# Tuning an antibody against a viral LuxR-type domain

A lysine on one of the target's helices sits where the binder's heavy and light chains meet, offering a long hydrocarbon stem and a positively charged tip. The target is a LuxR-type DNA-binding helix-turn-helix domain protein from a viral metagenome, and the binder is an antibody Fv. All structures and outcomes here are computed predictions of the interface, not measurements.

Target sequence: MSKIRIGTDNLDKRLVNPMTESELELVKLLCLPHKLICEKLGISYGALKTRVKRVMDKYGVENQRALIVKVLVMDWLHITDFEYREFADE

Starting design: VH: EVQLLQSGAELVRPGALVKLSCKASGFDFNDGLTHWVKQRPEQGLEWFGWIFADFSDKIYDPKFQGKASITADTSSNTAYLQLSSLTSEDTAVYYCAGEDEEDDGTPYWGQGTSVTVSS VL: DVLMTQTPLSLPVSLGDQASISCRSSQSDYFNKEDDEIEWYLQKPGQSPKLLIYKNSNRASGVPDRFSGSGSGTDFTLKISRVEAEDLGVYYCFQDDLTTDTFGGGTKLEIK

Folding the sequences together gives this model.
């Protein structure tokens, strides 16, 4: 005797996101110019370097490009959570 | 006046340990990076690492990791470079350079400390 | 690690010549060109390095206008429009990265 199942039978997983709110706030901004990141976070450039280093070390990546890819692959951030600068067309 | 004053010359034996100092005056180095730079006789400048004193965060160039320890004392506005297991390859002038974030991050250089390792 | 390739290693000139020194980094922080910042230094014998150019093209205080910097991304140039005797020495480029920093190998500016 067969049983019909609907698509929601086997799915409702949440990925555990290990990132803090402070780490998420930083990573969402990494595509912006460094000066603008500093302005938005109210921090010095030296503090920005320190925070980026800590996050890269914690999550085992060598550069900020790899950091962004990893947080997306792991579903810790969504692509729509990022801020970016775009120049308007005339 | 903005100034970085480094400790005096060192003449040491192989295998010894030396600790160099770099004291800032005229600006608060705690709100910026302090860099260490090595220059062997008649050679180029080699960046060693930096420290951000307020958080005690630091990075080393991988080839100096294990050789060097960079620290800071925020209360005395002083950064330190400790070198261990000295060899003739460590004979060099060591510079510190500090960034003053209030002055657009423009670096200021110390006068350098000569370290001579001789057997 | 970022490698800074500086050319030429030696640059013999006559006084009054134009001089041009090049630096190339092995990679760029591609997100934003304005974040790719380079400094140029001059070091004379027995002296600490002295800043000439910061943020690619800004002259440091007291630096004559015959010095100019240009470039972005991975390719940077320092030009001296008319070399004077006080300009002789070793020039270094330096790139600041969010993780590690790097000096170029140096260019010795000397009289023919």
């Amino acid at each position: 005797m067969s049983k019909i199942r609907i698509g929601t039978d086997n799915l409702d997983k949440r990925l555990v996101n290990p990132m803090t709110e402070s780490e998420l706030e930083l990573v969402k901004l990494l595509c912006l110019p460094h000066k603008l990141i500093c302005e938005k976070l109210g921090i010095s450039y030296g503090a920005l370097k320190t925070r980026v280093k800590r996050v890269m070390d914690k999550y085992g990546v060598e550069n900020q490009r790899a950091l962004i890819v990893k947080v997306l692959v792991m579903d810790w951030l969504h692509i729509t959570d990022f801020e970016y600068r775009e120049f308007a067309d005339e | 006046e903005v100034q970085l004053l480094q400790s005096g010359a060192e003449l040491v034996r192989p295998g010894a340990l030396v600790k160099l100092s770099c004291k800032a005056s005229g600006f608060d180095f705690n709100d910026g990076l302090t860099h260490w730079v090595k220059q062997r006789p008649e050679q180029g400048l080699e960046w060693f690492g930096w420290i951000f004193a307020d958080f005690s965060d630091k990075i080393y160039d991988p080839k100096f990791q294990g050789k060097a320890s960079i620290t800071a004392d925020t209360s005395s506005n002083t950064a330190y470079l400790q070198l261990s297991s000295l060899t003739s390859e460590d004979t060099a002038v060591y510079y510190c350079a500090g960034e003053d974030e209030e002055d657009d991050g423009t670096p200021y250089w110390g006068q350098g400390t000569s370290v001579t390792v001789s057997s | 690690d970022v490698l800074m390739t500086q050319t030429p290693l030696s640059l013999p000139v006559s006084l009054g010549d134009q001089a041009s020194i090049s630096c190339r980094s092995s990679q760029s922080d591609y997100f934003n060109k304005e974040d790719d910042e380079i400094e140029w230094y001059l070091q004379k014998p027995g002296q600490s390095p002295k800043l000439l150019i910061y943020k690619n093209s800004n002259r440091a205080s007291g630096v004559p206008d015959r010095f100019s910097g240009s470039g972005s991304g991975t390719d940077f140039t320092l030009k001296i429009s008319r070399v004077e005797a006080e300009d002789l020495g070793v020039y270094y480029c330096f790139q600041d990265d969010l993780t590690t920093d790097t000096f170029g190998g140096g260019t010795k500016l000397e009289i023919k």

Numbering runs sequentially along each chain, without an antibody numbering scheme. Residues marked heavy or light are the binder's, and all others, including that lysine, K49, are the target's. Each trial mutates the parent sequence, the best design so far, and only a variant that beats it is carried forward.

## Heavy D to W at position 57, light L to I at position 98

Heavy D57 forms a salt bridge with target R54, and light L98 lies among H34, Y45, K49, V52 and Q64. How do a bulky ring and a reshaped hydrophobe fare?

Predicted affinity is lower. The variant cannot be placed reliably, so the contacts offer no explanation.

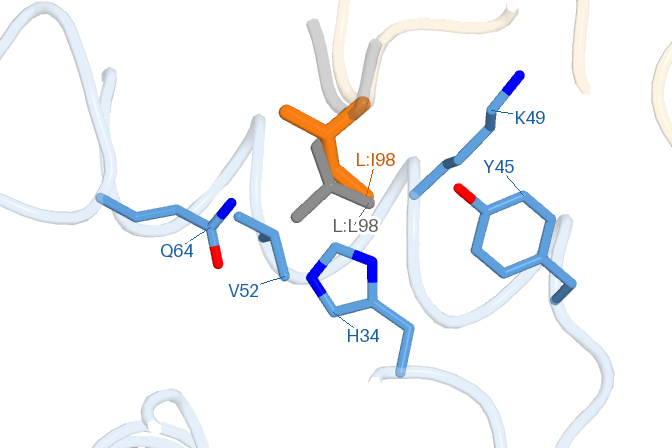
Light L to I at position 98 near target H34, Y45, K49 and V52, with the old side chain gray, the new one orange and target residues blue. Here and below, any dashes link polar atoms that lie close in one sampled model; a bond that most other predictions lack is treated as absent in the text.

## Heavy F to E at position 52, heavy F to T at position 55

Heavy F52 covers target G46 and A47, while heavy F55 rests on T50 and hydrogen-bonds to R54 through its backbone. What happens when both rings become polar?

Predicted affinity increases, and this becomes the parent sequence. Heavy E52 hydrogen-bonds to S44, which heavy T55 only grazes. This helix end may prefer a polar partner, though neither mutation is tested alone.

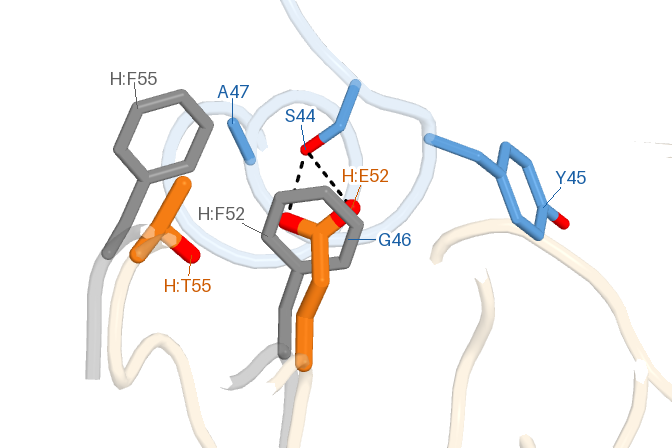
Heavy F to E at position 52 and F to T at position 55 near target S44, G46 and A47, with the old binder overlaid on the new pose.

## Light F to L at position 31, light D to S at position 97

Light F31 nestles among target L30, C31, Q64, R65 and I68, and light D97 brushes Y45 and K49. What do smaller side chains do?

The variant scores below the parent sequence. Light L31 no longer reaches I68, and light S97 only skims K49. Leucine may fill this hydrophobic patch less fully than a ring.

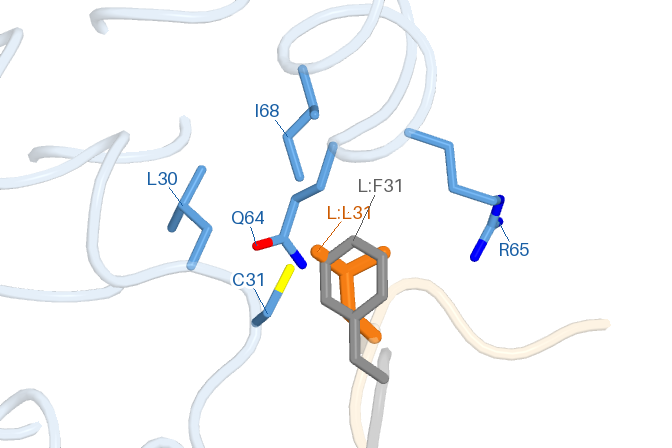
Light F to L at position 31 near target L30, C31, Q64, R65 and I68.

## Heavy E to R at position 99, light K to P at position 33

Neither heavy E99 nor light K33 contacts the target consistently. Can mutating them matter?

The pair is predicted to boost binding and is carried forward. Heavy R99 stays clear of the target and light P33 merely grazes R85, but light N32 gains a hydrogen bond to R85 and light D97 a backbone one to K49. The effect appears indirect, perhaps through proline stiffening its loop.

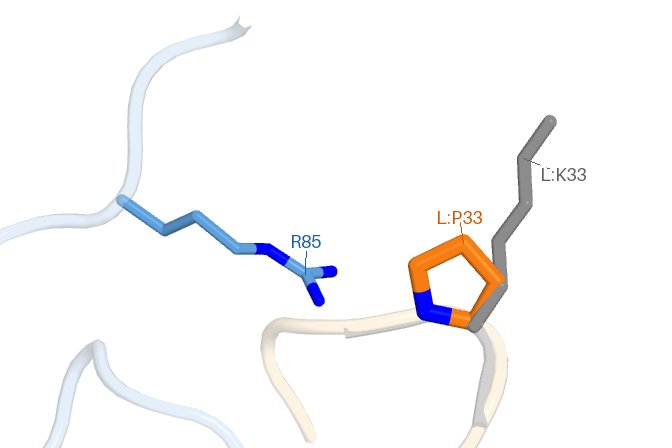
Light K to P at position 33 near target R85.

## Heavy D to Q at position 104, light D to E at position 29

Heavy D104 brushes target K35, while light D29 lies against N63 and hydrogen-bonds to Q64. What follows from neutralizing one acid and lengthening the other?

Predicted affinity decreases. Heavy Q104 loses touch, and light E29 trades its contacts for a salt bridge with R65, which may be a poor substitute for close hydrogen bonding.

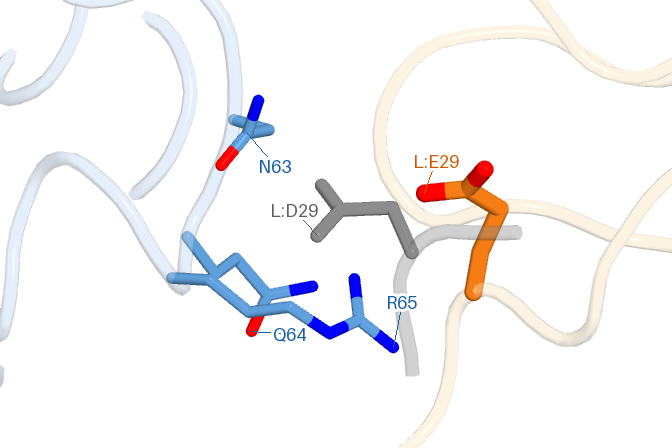
Light D to E at position 29 near target N63, Q64 and R65.

## Heavy L to I at position 33, light L to V at position 98

Heavy L33 leans on target Y45 and K49, and light L98 sits among H34, L48, K49 and V52. How do side chains that branch nearer the backbone compare?

Predicted affinity is much lower. Heavy I33 only skims Y45 and G46, while light V98 shifts to V52, M56 and Q64. Both leave K49, suggesting that leucine's shape matters beyond its hydrophobicity.

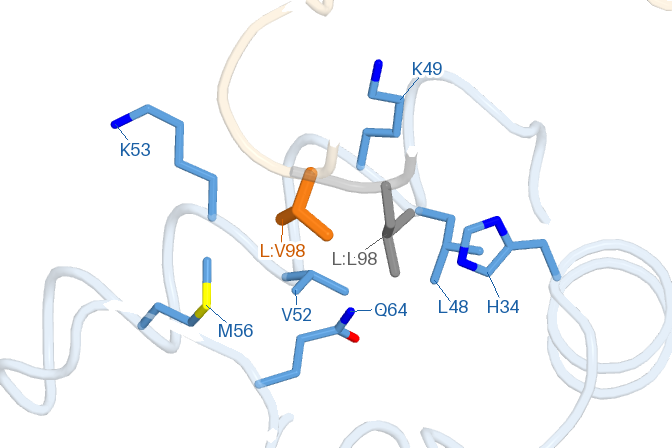
Light L to V at position 98 near target H34, L48, K49, V52 and M56.

## Heavy L to F at position 33, heavy E to A at position 52

Heavy L33 contacts target Y45 and K49, and heavy E52 hydrogen-bonds to S44. What if the first grows and the second shrinks?

Predicted affinity decreases sharply. Heavy F33 meets Y45 and G46 but misses K49, and heavy A52 has no group to bond with S44. Either loss could be responsible.

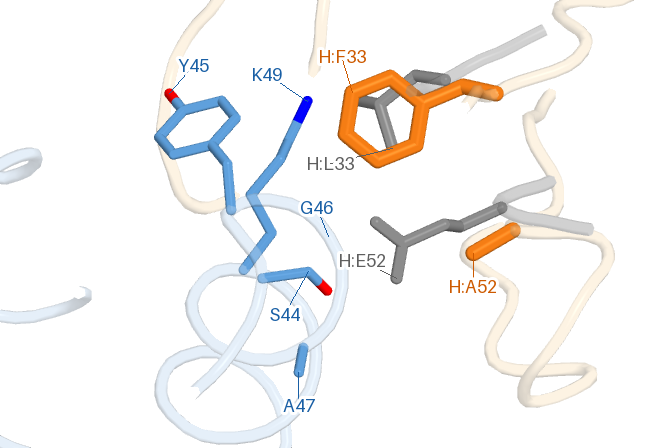
Heavy L to F at position 33 and E to A at position 52 near target S44, Y45, G46 and K49.

## Heavy L to Q at position 33, light D to L at position 101

Heavy L33 lies against target Y45 and K49, while light D101 forms a salt bridge with K49. What comes of exchanging polar and nonpolar character?

The variant scores far below the parent sequence. Heavy Q33 just grazes G46, and light L101 makes no lasting contact. K49 loses both a hydrophobic neighbor and a countercharge, a likely cause.

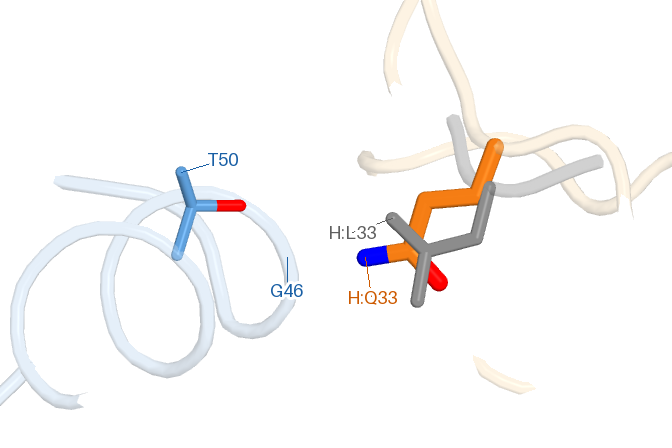
Heavy L to Q at position 33 near target G46 and T50, with the old binder overlaid on the new pose.

## Light D to E at position 96, light D to S at position 97

Light D96 forms a salt bridge with target K49, and the backbone of light D97 hydrogen-bonds to it. What does reworking this acidic pair do?

Predicted affinity is higher, giving a new parent sequence. Light E96 only brushes Y45 and K49, while light S97 keeps the backbone bond. Heavy E52 gains a hydrogen bond to the G46 backbone and heavy D57 reaches A47, so the benefit may come from how the heavy chain settles. Serine's success in this pairing also hints that light L31 caused the earlier decline.

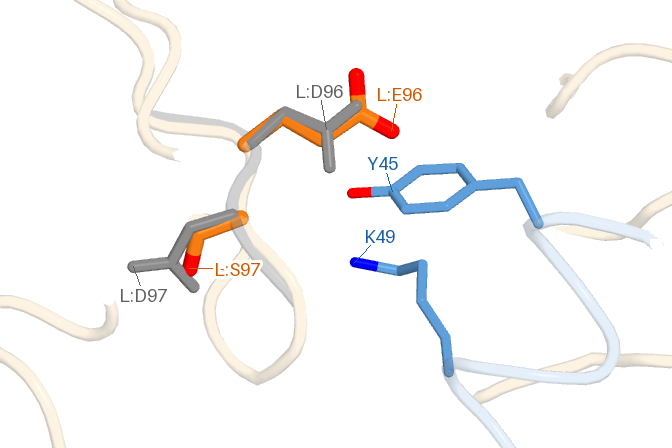
Light D to E at position 96 and D to S at position 97 near target Y45 and K49.

## Heavy D to V at position 57, light D to L at position 29

Heavy D57 lies along target G46 and A47 and hydrogen-bonds to T50, while light D29 brushes Q64. How do hydrophobes serve here?

They are predicted to diminish binding greatly. Heavy V57 moves to T50, K53 and R54, and light L29 bonds to R65 through its backbone. Heavy E52 also leaves S44, suggesting a disrupted polar network.

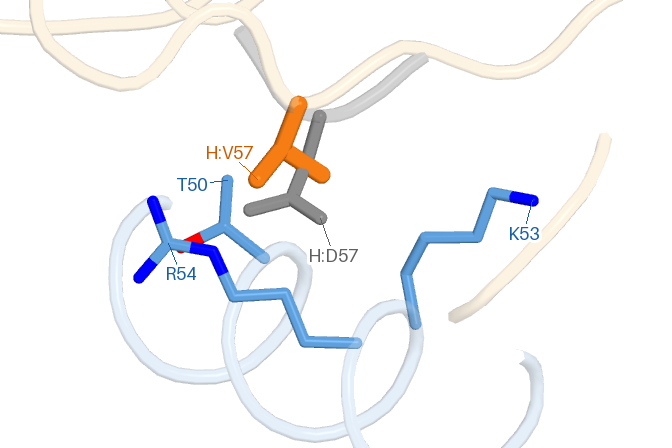
Heavy D to V at position 57 near target T50, K53 and R54, with the old binder overlaid on the new pose.

## Light P to D at position 33, light T to W at position 99

Light P33 has no consistent contact, and light T99 rests on target M56. What do an acid and a large ring bring?

Predicted affinity is far lower. Light W99 reaches M56 and Q64, and light D33 makes no contact. Light N32 loses its bonds to R85 and the C31 backbone, consistent with proline supporting that loop, though tryptophan could also be responsible.

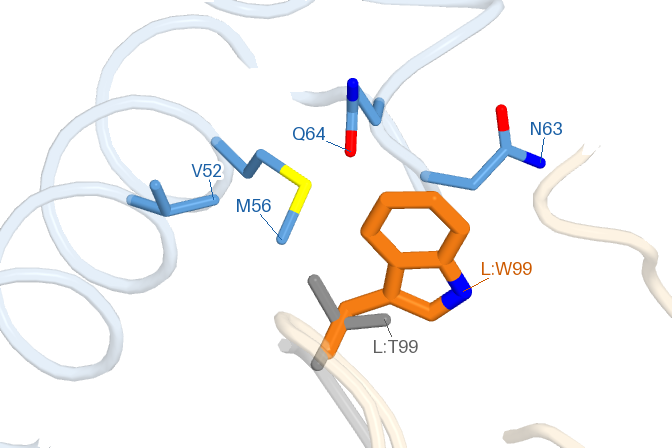
Light T to W at position 99 near target V52, M56, N63 and Q64.

## Heavy D to W at position 57, light D to Y at position 35

Heavy D57 hydrogen-bonds to target T50, while light D35 lies against P33 and bonds to the H34 backbone. How do aromatics compare?

The variant scores far below the parent sequence and has no dependable pose. Both designs with heavy W57 share that problem, hinting that it is too bulky.

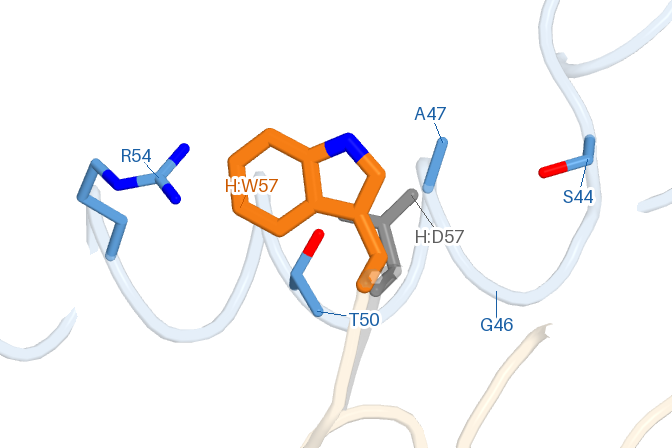
Heavy D to W at position 57 near target G46, A47, T50 and R54, with the variant overlaid on the earlier design's pose.

## Heavy E to Q at position 52, heavy I to V at position 59

Heavy E52 bonds to target S44 and the G46 backbone, and heavy I59 spans K49, T50 and K53. What do these conservative mutations do?

Predicted affinity decreases steeply. Heavy Q52 keeps the hydrogen bonds, but heavy V59 only skims T50. Lost packing is a likely reason, and the missing charge may contribute.

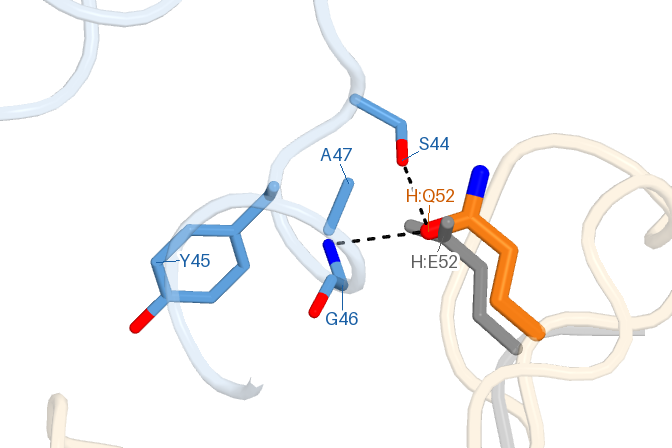
Heavy E to Q at position 52 near target S44, Y45, G46 and A47.

## Heavy G to N at position 32, heavy K to T at position 58

Heavy G32 makes no regular contact, and heavy K58 brushes target T50. Do these peripheral positions count?

The pair is predicted to diminish binding substantially. Neither new residue engages the target, yet heavy L33 leaves K49 and heavy E52 leaves G46. Altered loop shape is a possible cause.

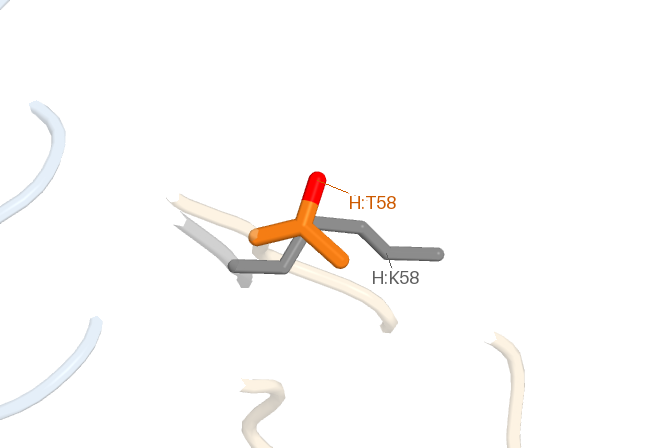
Heavy K to T at position 58, with no target residue close enough to draw.

## Heavy I to E at position 59, light D to I at position 35

Heavy I59 spans target K49, T50 and K53, and light D35 bonds to the H34 backbone. What if the acid and hydrophobe trade places?

Predicted affinity is much lower. Heavy E59 only grazes the lysines, and light I35 skims L30, L32 and H34 without a hydrogen bond. Nearby positive charge apparently does not make an acid a substitute for packing.

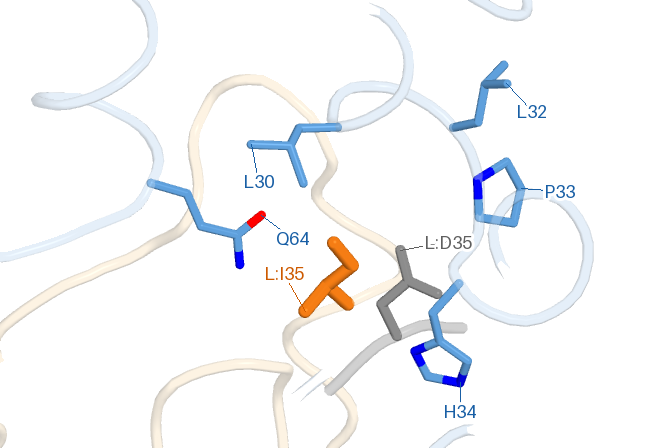
Light D to I at position 35 near target L30, L32, P33 and H34.

## Heavy L to I at position 33, heavy K to R at position 58

Heavy L33 contacts target Y45 and K49, and heavy K58 brushes T50. How do close chemical relatives perform?

The variant scores below the parent sequence. Heavy I33 keeps both contacts and adds G46, while heavy R58 still brushes T50, so the contacts do not explain the decline.

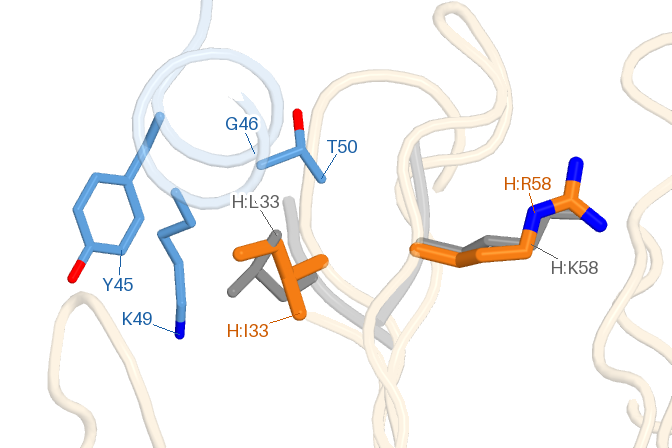
Heavy L to I at position 33 and K to R at position 58 near target Y45, G46, K49 and T50.

## Light P to I at position 33, light L to N at position 98

Light P33 stays off the target, while light L98 sits among H34, L48, K49 and V52. What follows from replacing both?

Predicted affinity decreases greatly, and no reliable pose emerges. Asparagine may suit that largely hydrophobic pocket poorly, but the contacts cannot confirm this.

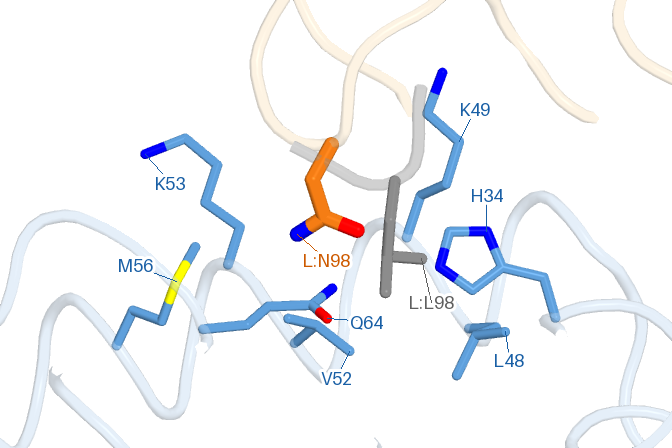
Light L to N at position 98 near target H34, L48, K49 and V52.

## What the target wants from a binder

The best design carries heavy E52, T55 and R99 with light P33, E96 and S97. It scores far above the start, and its predicted interface is moderately confident.

Final design: VH: EVQLLQSGAELVRPGALVKLSCKASGFDFNDGLTHWVKQRPEQGLEWFGWIEADTSDKIYDPKFQGKASITADTSSNTAYLQLSSLTSEDTAVYYCAGRDEEDDGTPYWGQGTSVTVSS VL: DVLMTQTPLSLPVSLGDQASISCRSSQSDYFNPEDDEIEWYLQKPGQSPKLLIYKNSNRASGVPDRFSGSGSGTDFTLKISRVEAEDLGVYYCFQESLTTDTFGGGTKLEIK

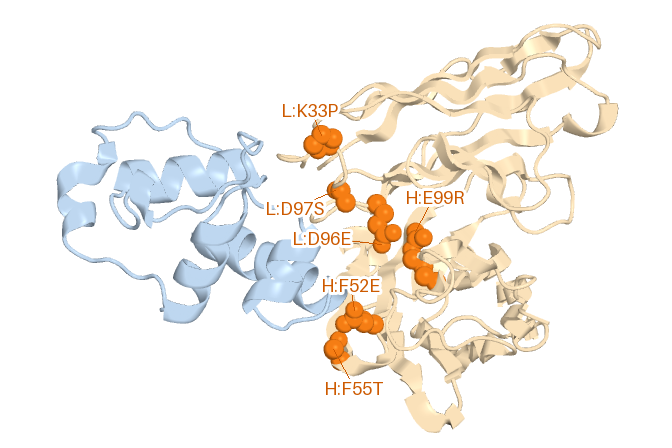
The final complex, with the target pale blue, the binder pale orange and side chains that differ from the start as orange spheres.

Because the mutations came in pairs, individual preferences remain inferences. The predictions favor surrounding target K49 with leucines at heavy 33 and light 98, isoleucine at heavy 59 and an aspartate countercharge at light 101. Heavy W50 also lies against it but is never varied.

Around target S44, G46 and T50, they favor hydrogen-bonding acids, heavy E52 and D57. On the light chain, they favor a ring at 31 reaching target I68, aspartate at 35 for the H34 backbone, and proline at 33 beside light N32, which bonds to R85.

They disfavor reshaping or shortening the hydrophobes around K49, making them polar, replacing hydrogen-bonding aspartates with hydrophobes, and putting tryptophan at heavy 57. Loop positions with little target contact, such as heavy 32 and 58, also call for caution.